Target, large ribosomal subunit protein uL14 of Chlamydia trachomatis serovar D: MIQQESQLKVADNTGAKKVKCFKVLGGSRRRYATVGDVIVCSVRDVEPDSSVKKGDVVKAVIVRTRNDIHRKDGSTLRFDTNSCVIIDDKGNPKGTRIFGPIAREIRDRGFVKISSLAPEVI

Starting nanobody: EVQLVESGGGLVQPGGSLTLSCAASGFPFSLLVMAWYRQAPGKKRELVAFIGKRGQAIYMDSVKGRFTISRDNAKNSVYLQMNSLRAEDTAVYYCAAYSDDEEPLSWGQGTLVTVSS

Backbone model:
């Protein structure tokens, strides 16, 4: 489950590798975040020469979670990792590429550009 | 232990401006992520803005474009410049400090901002 303590992998090419969640935004009743939720994070790990630096505070949207994603058709989706994409104030990806599959709930939540950049939406 | 002291609250007319300050002590300030929260009468405390160790700021939609969070590491202080104030900005404003942990190390006592004509 993704909550205020969680670390997530960054699934974009911004140069950030890992972030740690400070705050789950929005009206989620669960106090926990899942795919499509926006979080406020600190950057914990970066690629060499990244423009994003350790200690930076960023917004991110969760695109993969280890928690069950229950769908209306009765199926359940689960990923091996907790992953996010760094976004700007308008919800657009800060990077230009997204690595790996994302949950289709991302498109349902209105993150159309993120969905279009992902190699696979499942 | 981190101690946080807010100041700068007061009564201001709609459309007016006010600057809040928060002085921190008891922890290396350059290692803190700082935040402002507010609590309106009868409502839950809500996030207003975060500022990272390097000065990157995050704002909630309700204040974006009107409020500016900043920090001065030489003075161990974080600031909230509030412009174009509205009645709904009336609240007690709290400063919070974070290290690498998710729970705030400390909260300030709060400073009251009243926006009223």
């Amino acid at each position: 489950m993704i909550q205020q303590e969680s670390q997530l992998k960054v699934a974009d090419n911004t140069g950030a590798k890992k972030v740690k969640c400070f705050k789950v935004l929005g009206g989620s009743r669960r106090r926990y975040a899942t795919v499509g939720d926006v979080i406020v994070c600190s950057v914990r790990d970066v690629e060499p020469d990244s423009s994003v630096k350790k200690g930076d505070v960023v917004k991110a949207v969760i695109v993969r979670t280890r928690n069950d994603i229950h769908r209306k058709d009765g199926s359940t989706l689960r990923f091996d990792t907790n992953s996010c994409v760094i976004i700007d104030d308008k919800g657009n990806p800060k990077g230009t590429r997204i690595f790996g599959p994302i949950a289709r709930e991302i498109r349902d939540r209105g993150f159309v550009k993120i969905s279009s950049l992902a190699p696979e939406v499942i | 232990e981190v101690q946080l002291v807010e100041s700068g609250g007061g009564l201001v007319q709609p459309g007016g401006s006010l600057t809040l300050s928060c002085a921190a002590s008891g922890f290396p300030f350059s290692l803190l992520v700082m935040a402002w929260y507010r609590q309106a009468p009868g409502k839950k405390r809500e996030l207003v803005a975060f500022i990272g160790k390097r000065g990157q700021a995050i704002y909630m939609d309700s204040v974006k474009g009107r409020f500016t969070i900043s920090r001065d590491n030489a003075k161990n202080s974080v600031y909230l410049q509030m412009n174009s104030l509205r009645a709904e900005d009336t609240a007690v404003y709290y400063c919070a400090a974070y290290s690498d942990d998710e729970e705030p190390l400390s909260w300030g006592q709060g400073t009251l901002v009243t926006v009223s004509s």

The target site lay mostly on strands, with a hydrophobic patch (Phe22, Val40, Val57) among charged residues (Glu5, Lys20, Arg44, Asp56). The nanobody's CDR2 initially ran along target residues 53 to 59, while CDR3 met target Glu5, Lys20 and Phe22. Numbering is sequential along each chain.

All structures and binding effects were computed, so they are plausible estimates rather than measurements. Each candidate was built on and compared with the template, the best design up to that point.

## Candidate 1

Gly52Ser/Ile58Phe/Tyr98Asp gave a much poorer predicted binder. Binder Ile58 had rested against target Val57, Val58 and Lys59, and Gly52 lay near target Gly55. Larger side chains may have crowded this stretch, but the complex was too uncertain to tell.

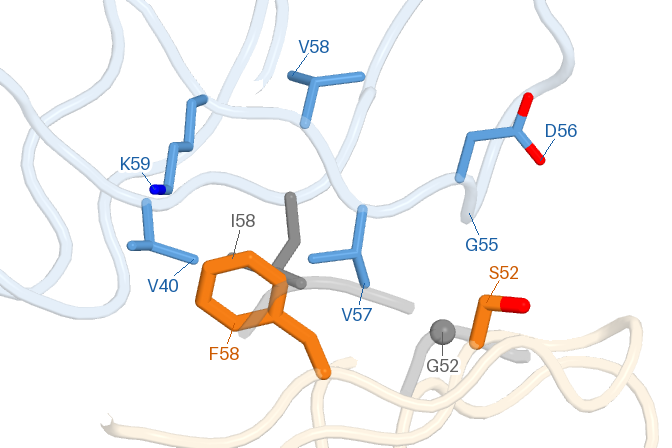
Ile58Phe and Gly52Ser near target Val40 and Gly55 to Lys59, with old side chains gray, new ones orange and target residues blue. Here and below, any dashes link polar atoms that lie close in one sampled model; a bond that most other predictions lack is treated as absent in the text.

## Candidate 2

Ile58Phe/Tyr98Lys/Glu102Tyr was expected to reduce affinity sharply. Besides enlarging residue 58, it removed the ring touching target Phe22 and the glutamate beside target Glu5 and Lys20. No reliable binding geometry emerged.

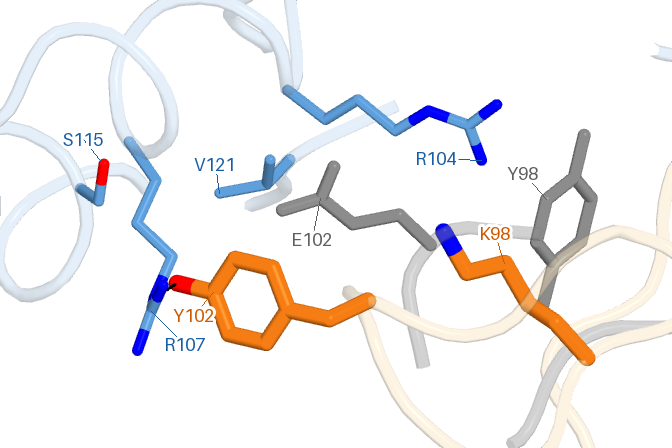
Glu102Tyr and Tyr98Lys with target Arg104, Arg107, Ser115 and Val121, the old binder overlaid on the new pose.

## Candidate 3

With Gly52Ser/Ile58Phe/Tyr98Arg, predicted binding was again far poorer, and the nanobody could not be placed with confidence. Ile58Phe was common to all three candidates so far, making it a suspect, although never an isolated one.

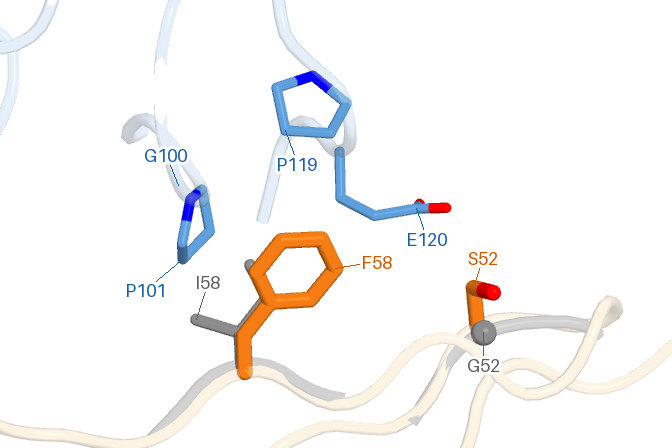
Ile58Phe and Gly52Ser with target Gly100, Pro101, Pro119 and Glu120, the old binder overlaid on the new pose.

## Candidate 4

Gln56Asn/Tyr98Arg/Glu102Ser was a much poorer predicted binder. It replaced a hydrogen-bond partner of target Asp56 and two CDR3 packing residues. The new contacts were too uncertain to explain the loss.

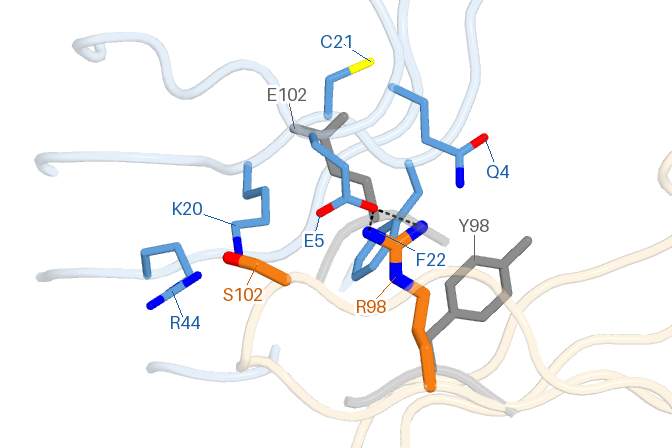
Glu102Ser and Tyr98Arg with target Glu5, Lys20, Phe22 and Arg44, the old binder overlaid on the new pose.

## Candidate 5

Leu31Ile/Gln56Asn/Asp100Ser/Glu102Ser left expected affinity about unchanged and was not retained. Binder Asn56 and Ser102 hydrogen-bonded to the target backbone at Val57 and Glu5, respectively, and a negative charge beside Glu5 disappeared. Loss of the salt bridge from binder Arg54 to target Asp56 may have offset these gains.

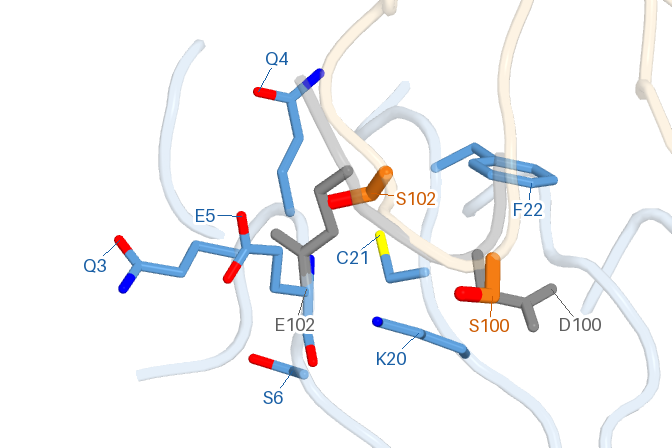
Glu102Ser and Asp100Ser with target Gln4, Glu5, Lys20 and Phe22.

## Candidate 6

Asp101Met alone was expected to reduce affinity. This CDR3 aspartate had only grazed target Lys20 and Phe22, and the methionine variant had no dependable placement. Lost attraction to Lys20 is possible, but the contacts did not establish a cause.

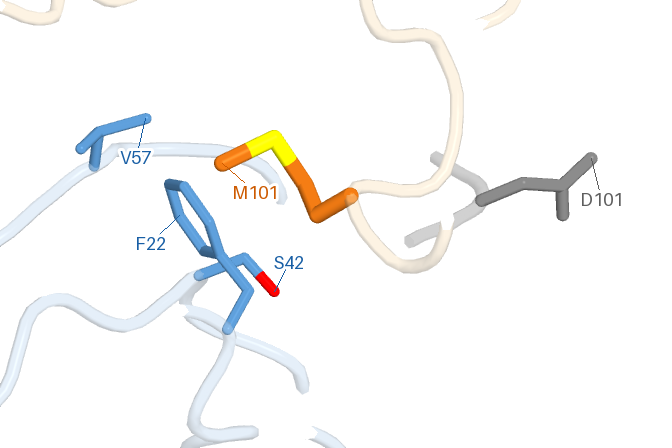
Asp101Met with target Phe22, Ser42 and Val57, the old binder overlaid on the new pose.

## Candidate 7

Lys53Arg/Gln56Asn/Tyr98Asp/Glu103Asp produced a better predicted binder and became the template. The nanobody shifted on the target. Where Tyr98 had simply touched target Phe22, Asp98 also formed salt bridges with Lys20 and Arg44 and a hydrogen bond with Ser42, plausibly suiting this basic patch. In CDR2, Arg53 added contact with target Lys54, and Asn56 bonded to the backbone of target Val57. No replacement could be credited individually here.

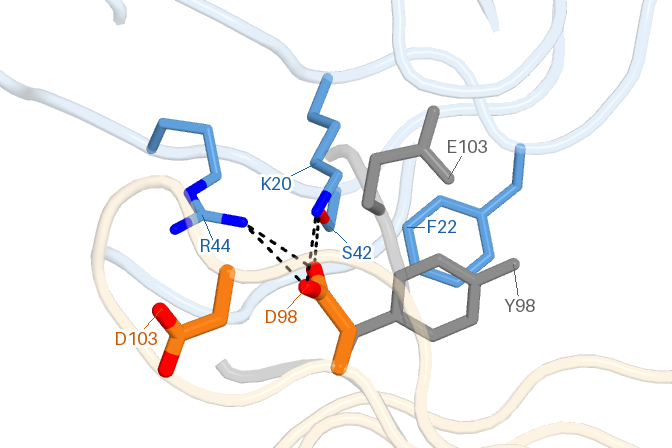
Tyr98Asp and Glu103Asp with target Lys20, Phe22, Ser42 and Arg44, the old binder overlaid on the new pose.

## Candidate 8

The reversal Arg53Lys lowered predicted affinity. Lysine kept the backbone hydrogen bond to target Gly55 but lost contact with target Lys54, and binder Asp98 lost its bridge to target Arg44. As both side chains are positive, arginine's advantage probably lay in its reach or shape.

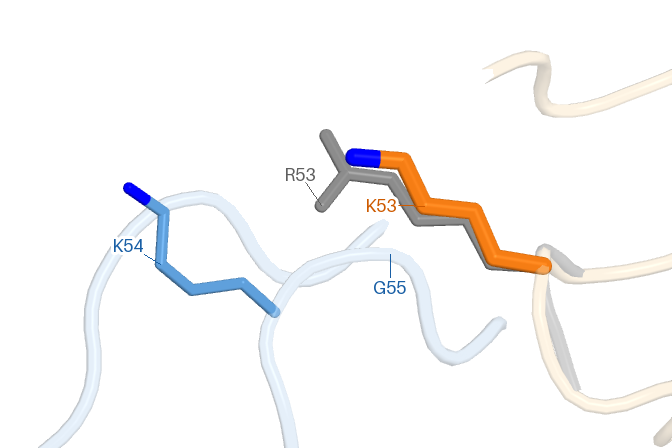
Arg53Lys with target Lys54 and Gly55.

## Candidate 9

Asn56Tyr/Asp100Glu/Pro104Thr made a poorer predicted binder. Glu100 gained a salt bridge to target Lys54, and Thr104 met target Glu5. However, the bulky Tyr56 lacked the bond to target Val57, and binder Asp98 no longer paired with target Arg44. These losses apparently weighed more.

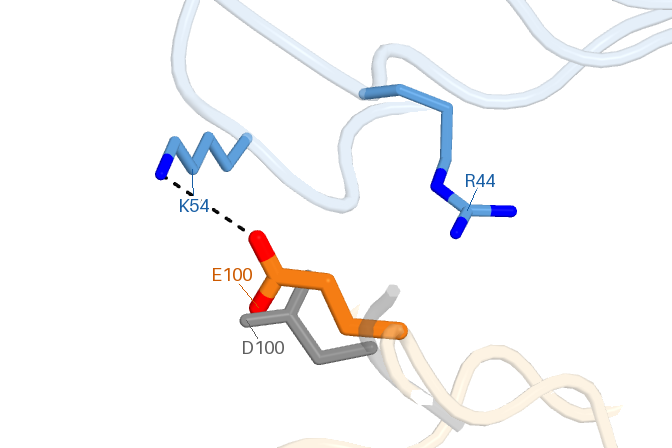
Asp100Glu with target Arg44 and Lys54.

## Candidate 10

Pro28Thr/Leu31Ile/Asp98Arg/Pro104Gly had little effect on predicted binding, so the template stood. Arg98 sat near the like charge of target Lys20 but formed a salt bridge with target Glu5, to which Gly104 added a backbone hydrogen bond. Having partners of both signs nearby may have made the charge reversal tolerable. Neither CDR1 replacement made lasting target contact.

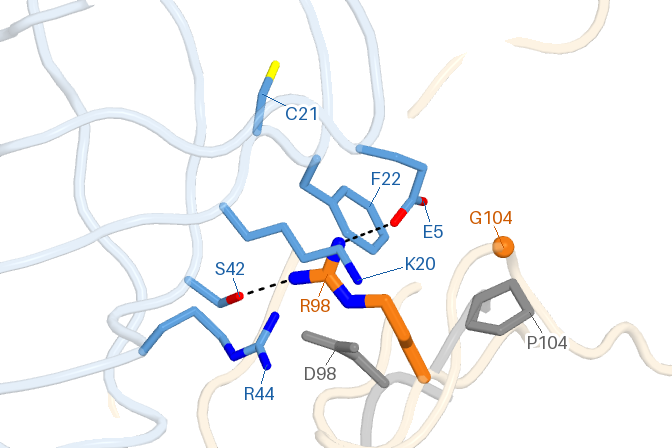
Asp98Arg and Pro104Gly with target Glu5, Lys20, Phe22, Ser42 and Arg44.

## Candidate 11

On its own, Asn56Gln was expected to reduce affinity. Longer by one methylene, glutamine hydrogen-bonded to target Asp56 instead of the Val57 backbone. The shorter amide therefore seemed better matched to this strand.

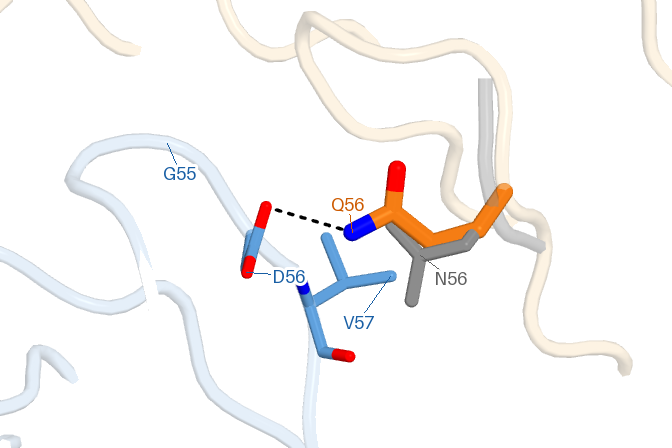
Asn56Gln with target Gly55, Asp56 and Val57.

## Candidate 12

Gly52Val/Asp98Leu/Asp101Trp/Pro104His yielded a far poorer predicted binder. It removed two aspartates that had engaged target Arg44 and added bulk near target Gly55 and Val57. Without a trustworthy modelled complex, the cause remained unresolved.

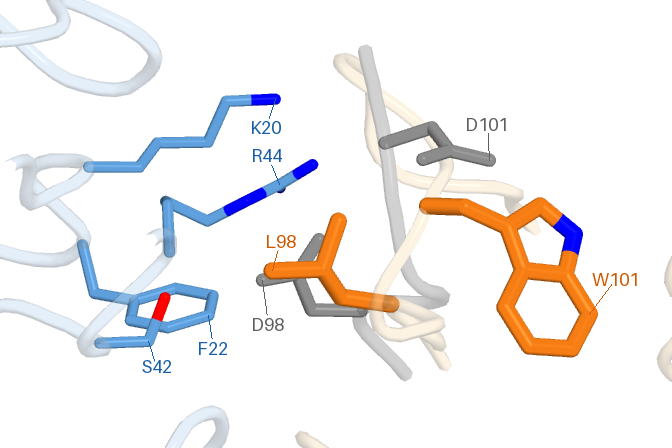
Asp98Leu and Asp101Trp with target Lys20, Phe22, Ser42 and Arg44.

## Candidate 13

Phe50Val/Asp98Leu/Leu105Lys was expected to enhance affinity, and all three replacements entered the template. Val50 in CDR2 kept contact with target Phe22 and Val57 while releasing Val40, Cys41 and Ser42. In CDR3, Leu98 still touched target Phe22 but gave up the salt bridges, and Lys105 traded Phe22 packing and a backbone hydrogen bond for a salt bridge with target Glu5. An easier fit at 50 or the new charge pair may have compensated for the losses.

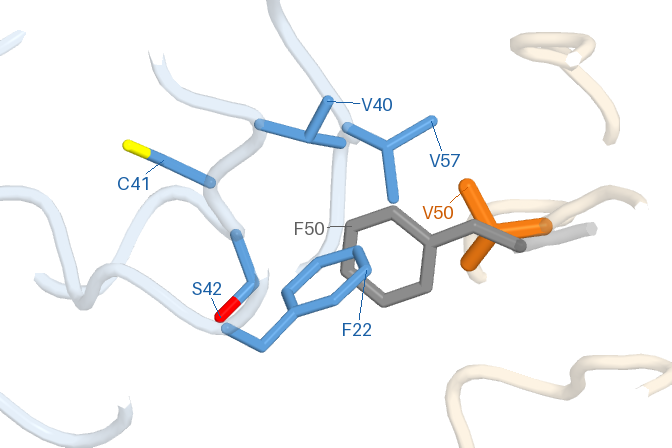
Phe50Val with target Phe22, Val40, Cys41, Ser42 and Val57.

## Candidate 14

Gly52Ser/Arg53Lys/Lys105Leu was a poorer predicted binder. Ser52 lay against target Asp56 and Val57, while residue 53 lost its backbone bond to target Gly55, suggesting that CDR2 had been nudged aside. Leu105 regained contact with target Phe22 but could not form the Glu5 salt bridge.

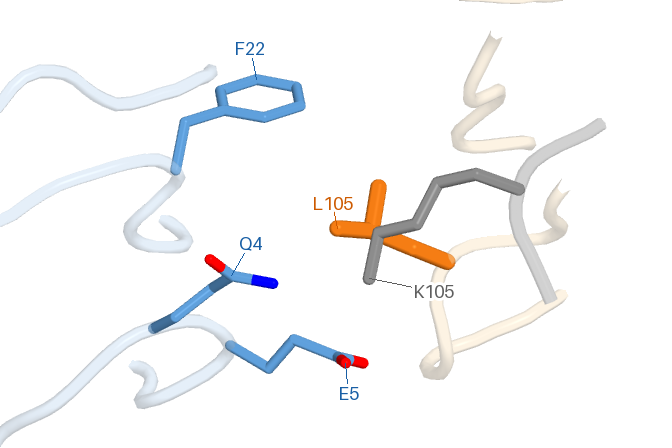
Lys105Leu with target Gln4, Glu5 and Phe22.

## Candidate 15

With Val50Ile/Asn56His/Glu102Asn/Asp103Ala, expected affinity fell steeply. Ile50 touched the same residues as valine, and neither new CDR3 residue steadily contacted the target. His56 lost the bond to the target Val57 backbone, a likely contributor that may not explain so large a drop.

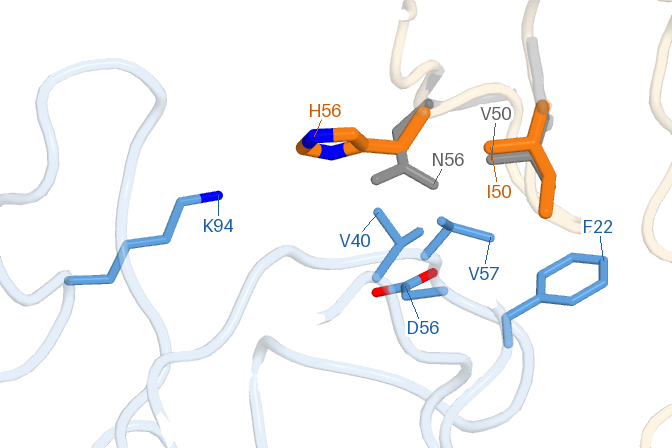
Val50Ile and Asn56His with target Phe22, Val40, Asp56, Val57 and Lys94.

## Candidate 16

The single replacement Leu98Asp gave a better predicted binder, which became the template. Aspartate kept contact with target Phe22 and restored the salt bridges to target Lys20 and Arg44. These attractions apparently outweighed repulsion from nearby target Glu5, suggesting that candidate 13 had improved despite its leucine.

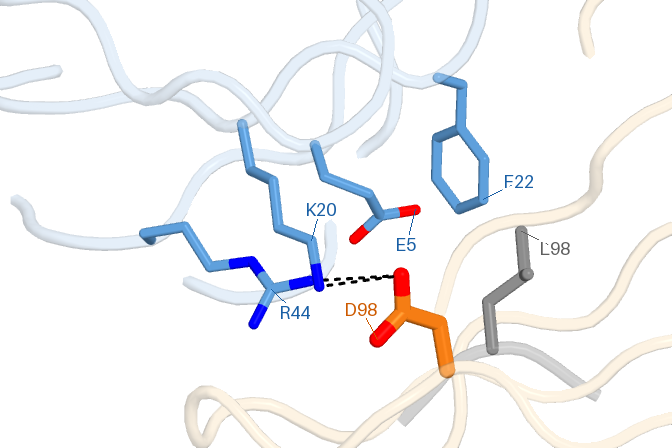
Leu98Asp with target Glu5, Lys20, Phe22 and Arg44.

## Candidate 17

Val50Phe was expected to reduce affinity greatly. The ring added contacts with target Val40 and Ser42, and binder Asp101 gained a salt bridge to target Arg44, but binder Arg54 lost its bond to the backbone of target Ser51. The larger side chain may have disturbed the seating of CDR2, although the contacts alone did not explain the size of the loss.

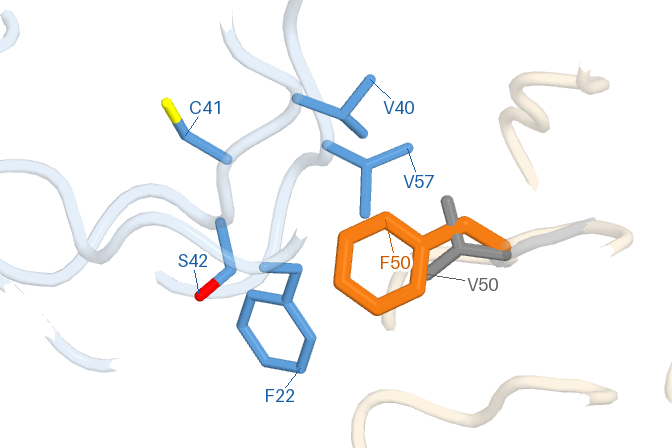
Val50Phe with target Phe22, Val40, Cys41, Ser42 and Val57.

## Overall result

Candidate 16 ranked highest, differing from the start by Phe50Val/Lys53Arg/Gln56Asn/Tyr98Asp/Glu103Asp/Leu105Lys. It was a far better predicted binder than the starting nanobody, with an interface modelled at moderate confidence.

Its sequence: EVQLVESGGGLVQPGGSLTLSCAASGFPFSLLVMAWYRQAPGKKRELVAVIGRRGNAIYMDSVKGRFTISRDNAKNSVYLQMNSLRAEDTAVYYCAADSDDEDPKSWGQGTLVTVSS

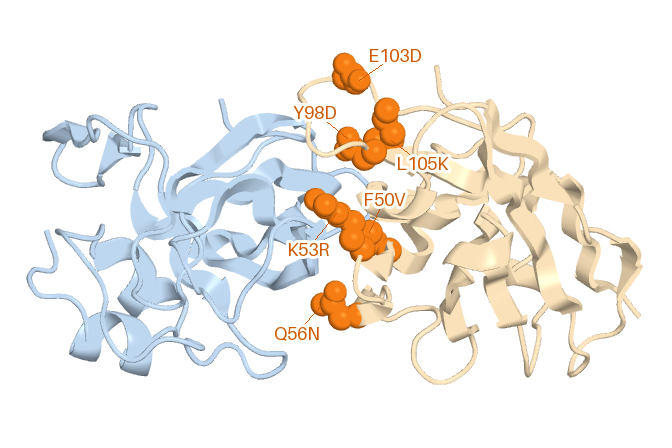
The final complex, with the target pale blue, the binder pale orange and side chains that differ from the start as orange spheres.

In single-replacement comparisons, the predictions favored four binder features: a compact valine at 50 against target Phe22 and Val57, arginine over lysine at 53 beside target Gly55, a short amide at 56 bonding to the target Val57 backbone, and aspartate over leucine at 98, paired with target Lys20 and Arg44. Lysine at 105 complemented target Glu5, although its effect was never isolated. Binder Val33, Ile58 and Met60 supplied hydrophobic packing, and Arg54 bridged to target Asp56.

The predictions disfavored phenylalanine at binder position 50, larger side chains at 56 and methionine at 101. Enlarging Gly52 or Ile58 also accompanied poorer predicted binding, though only in combinations. Overall, they favored modest bulk over the target's hydrophobic patch, with well-placed hydrogen bonds and complementary charges around it.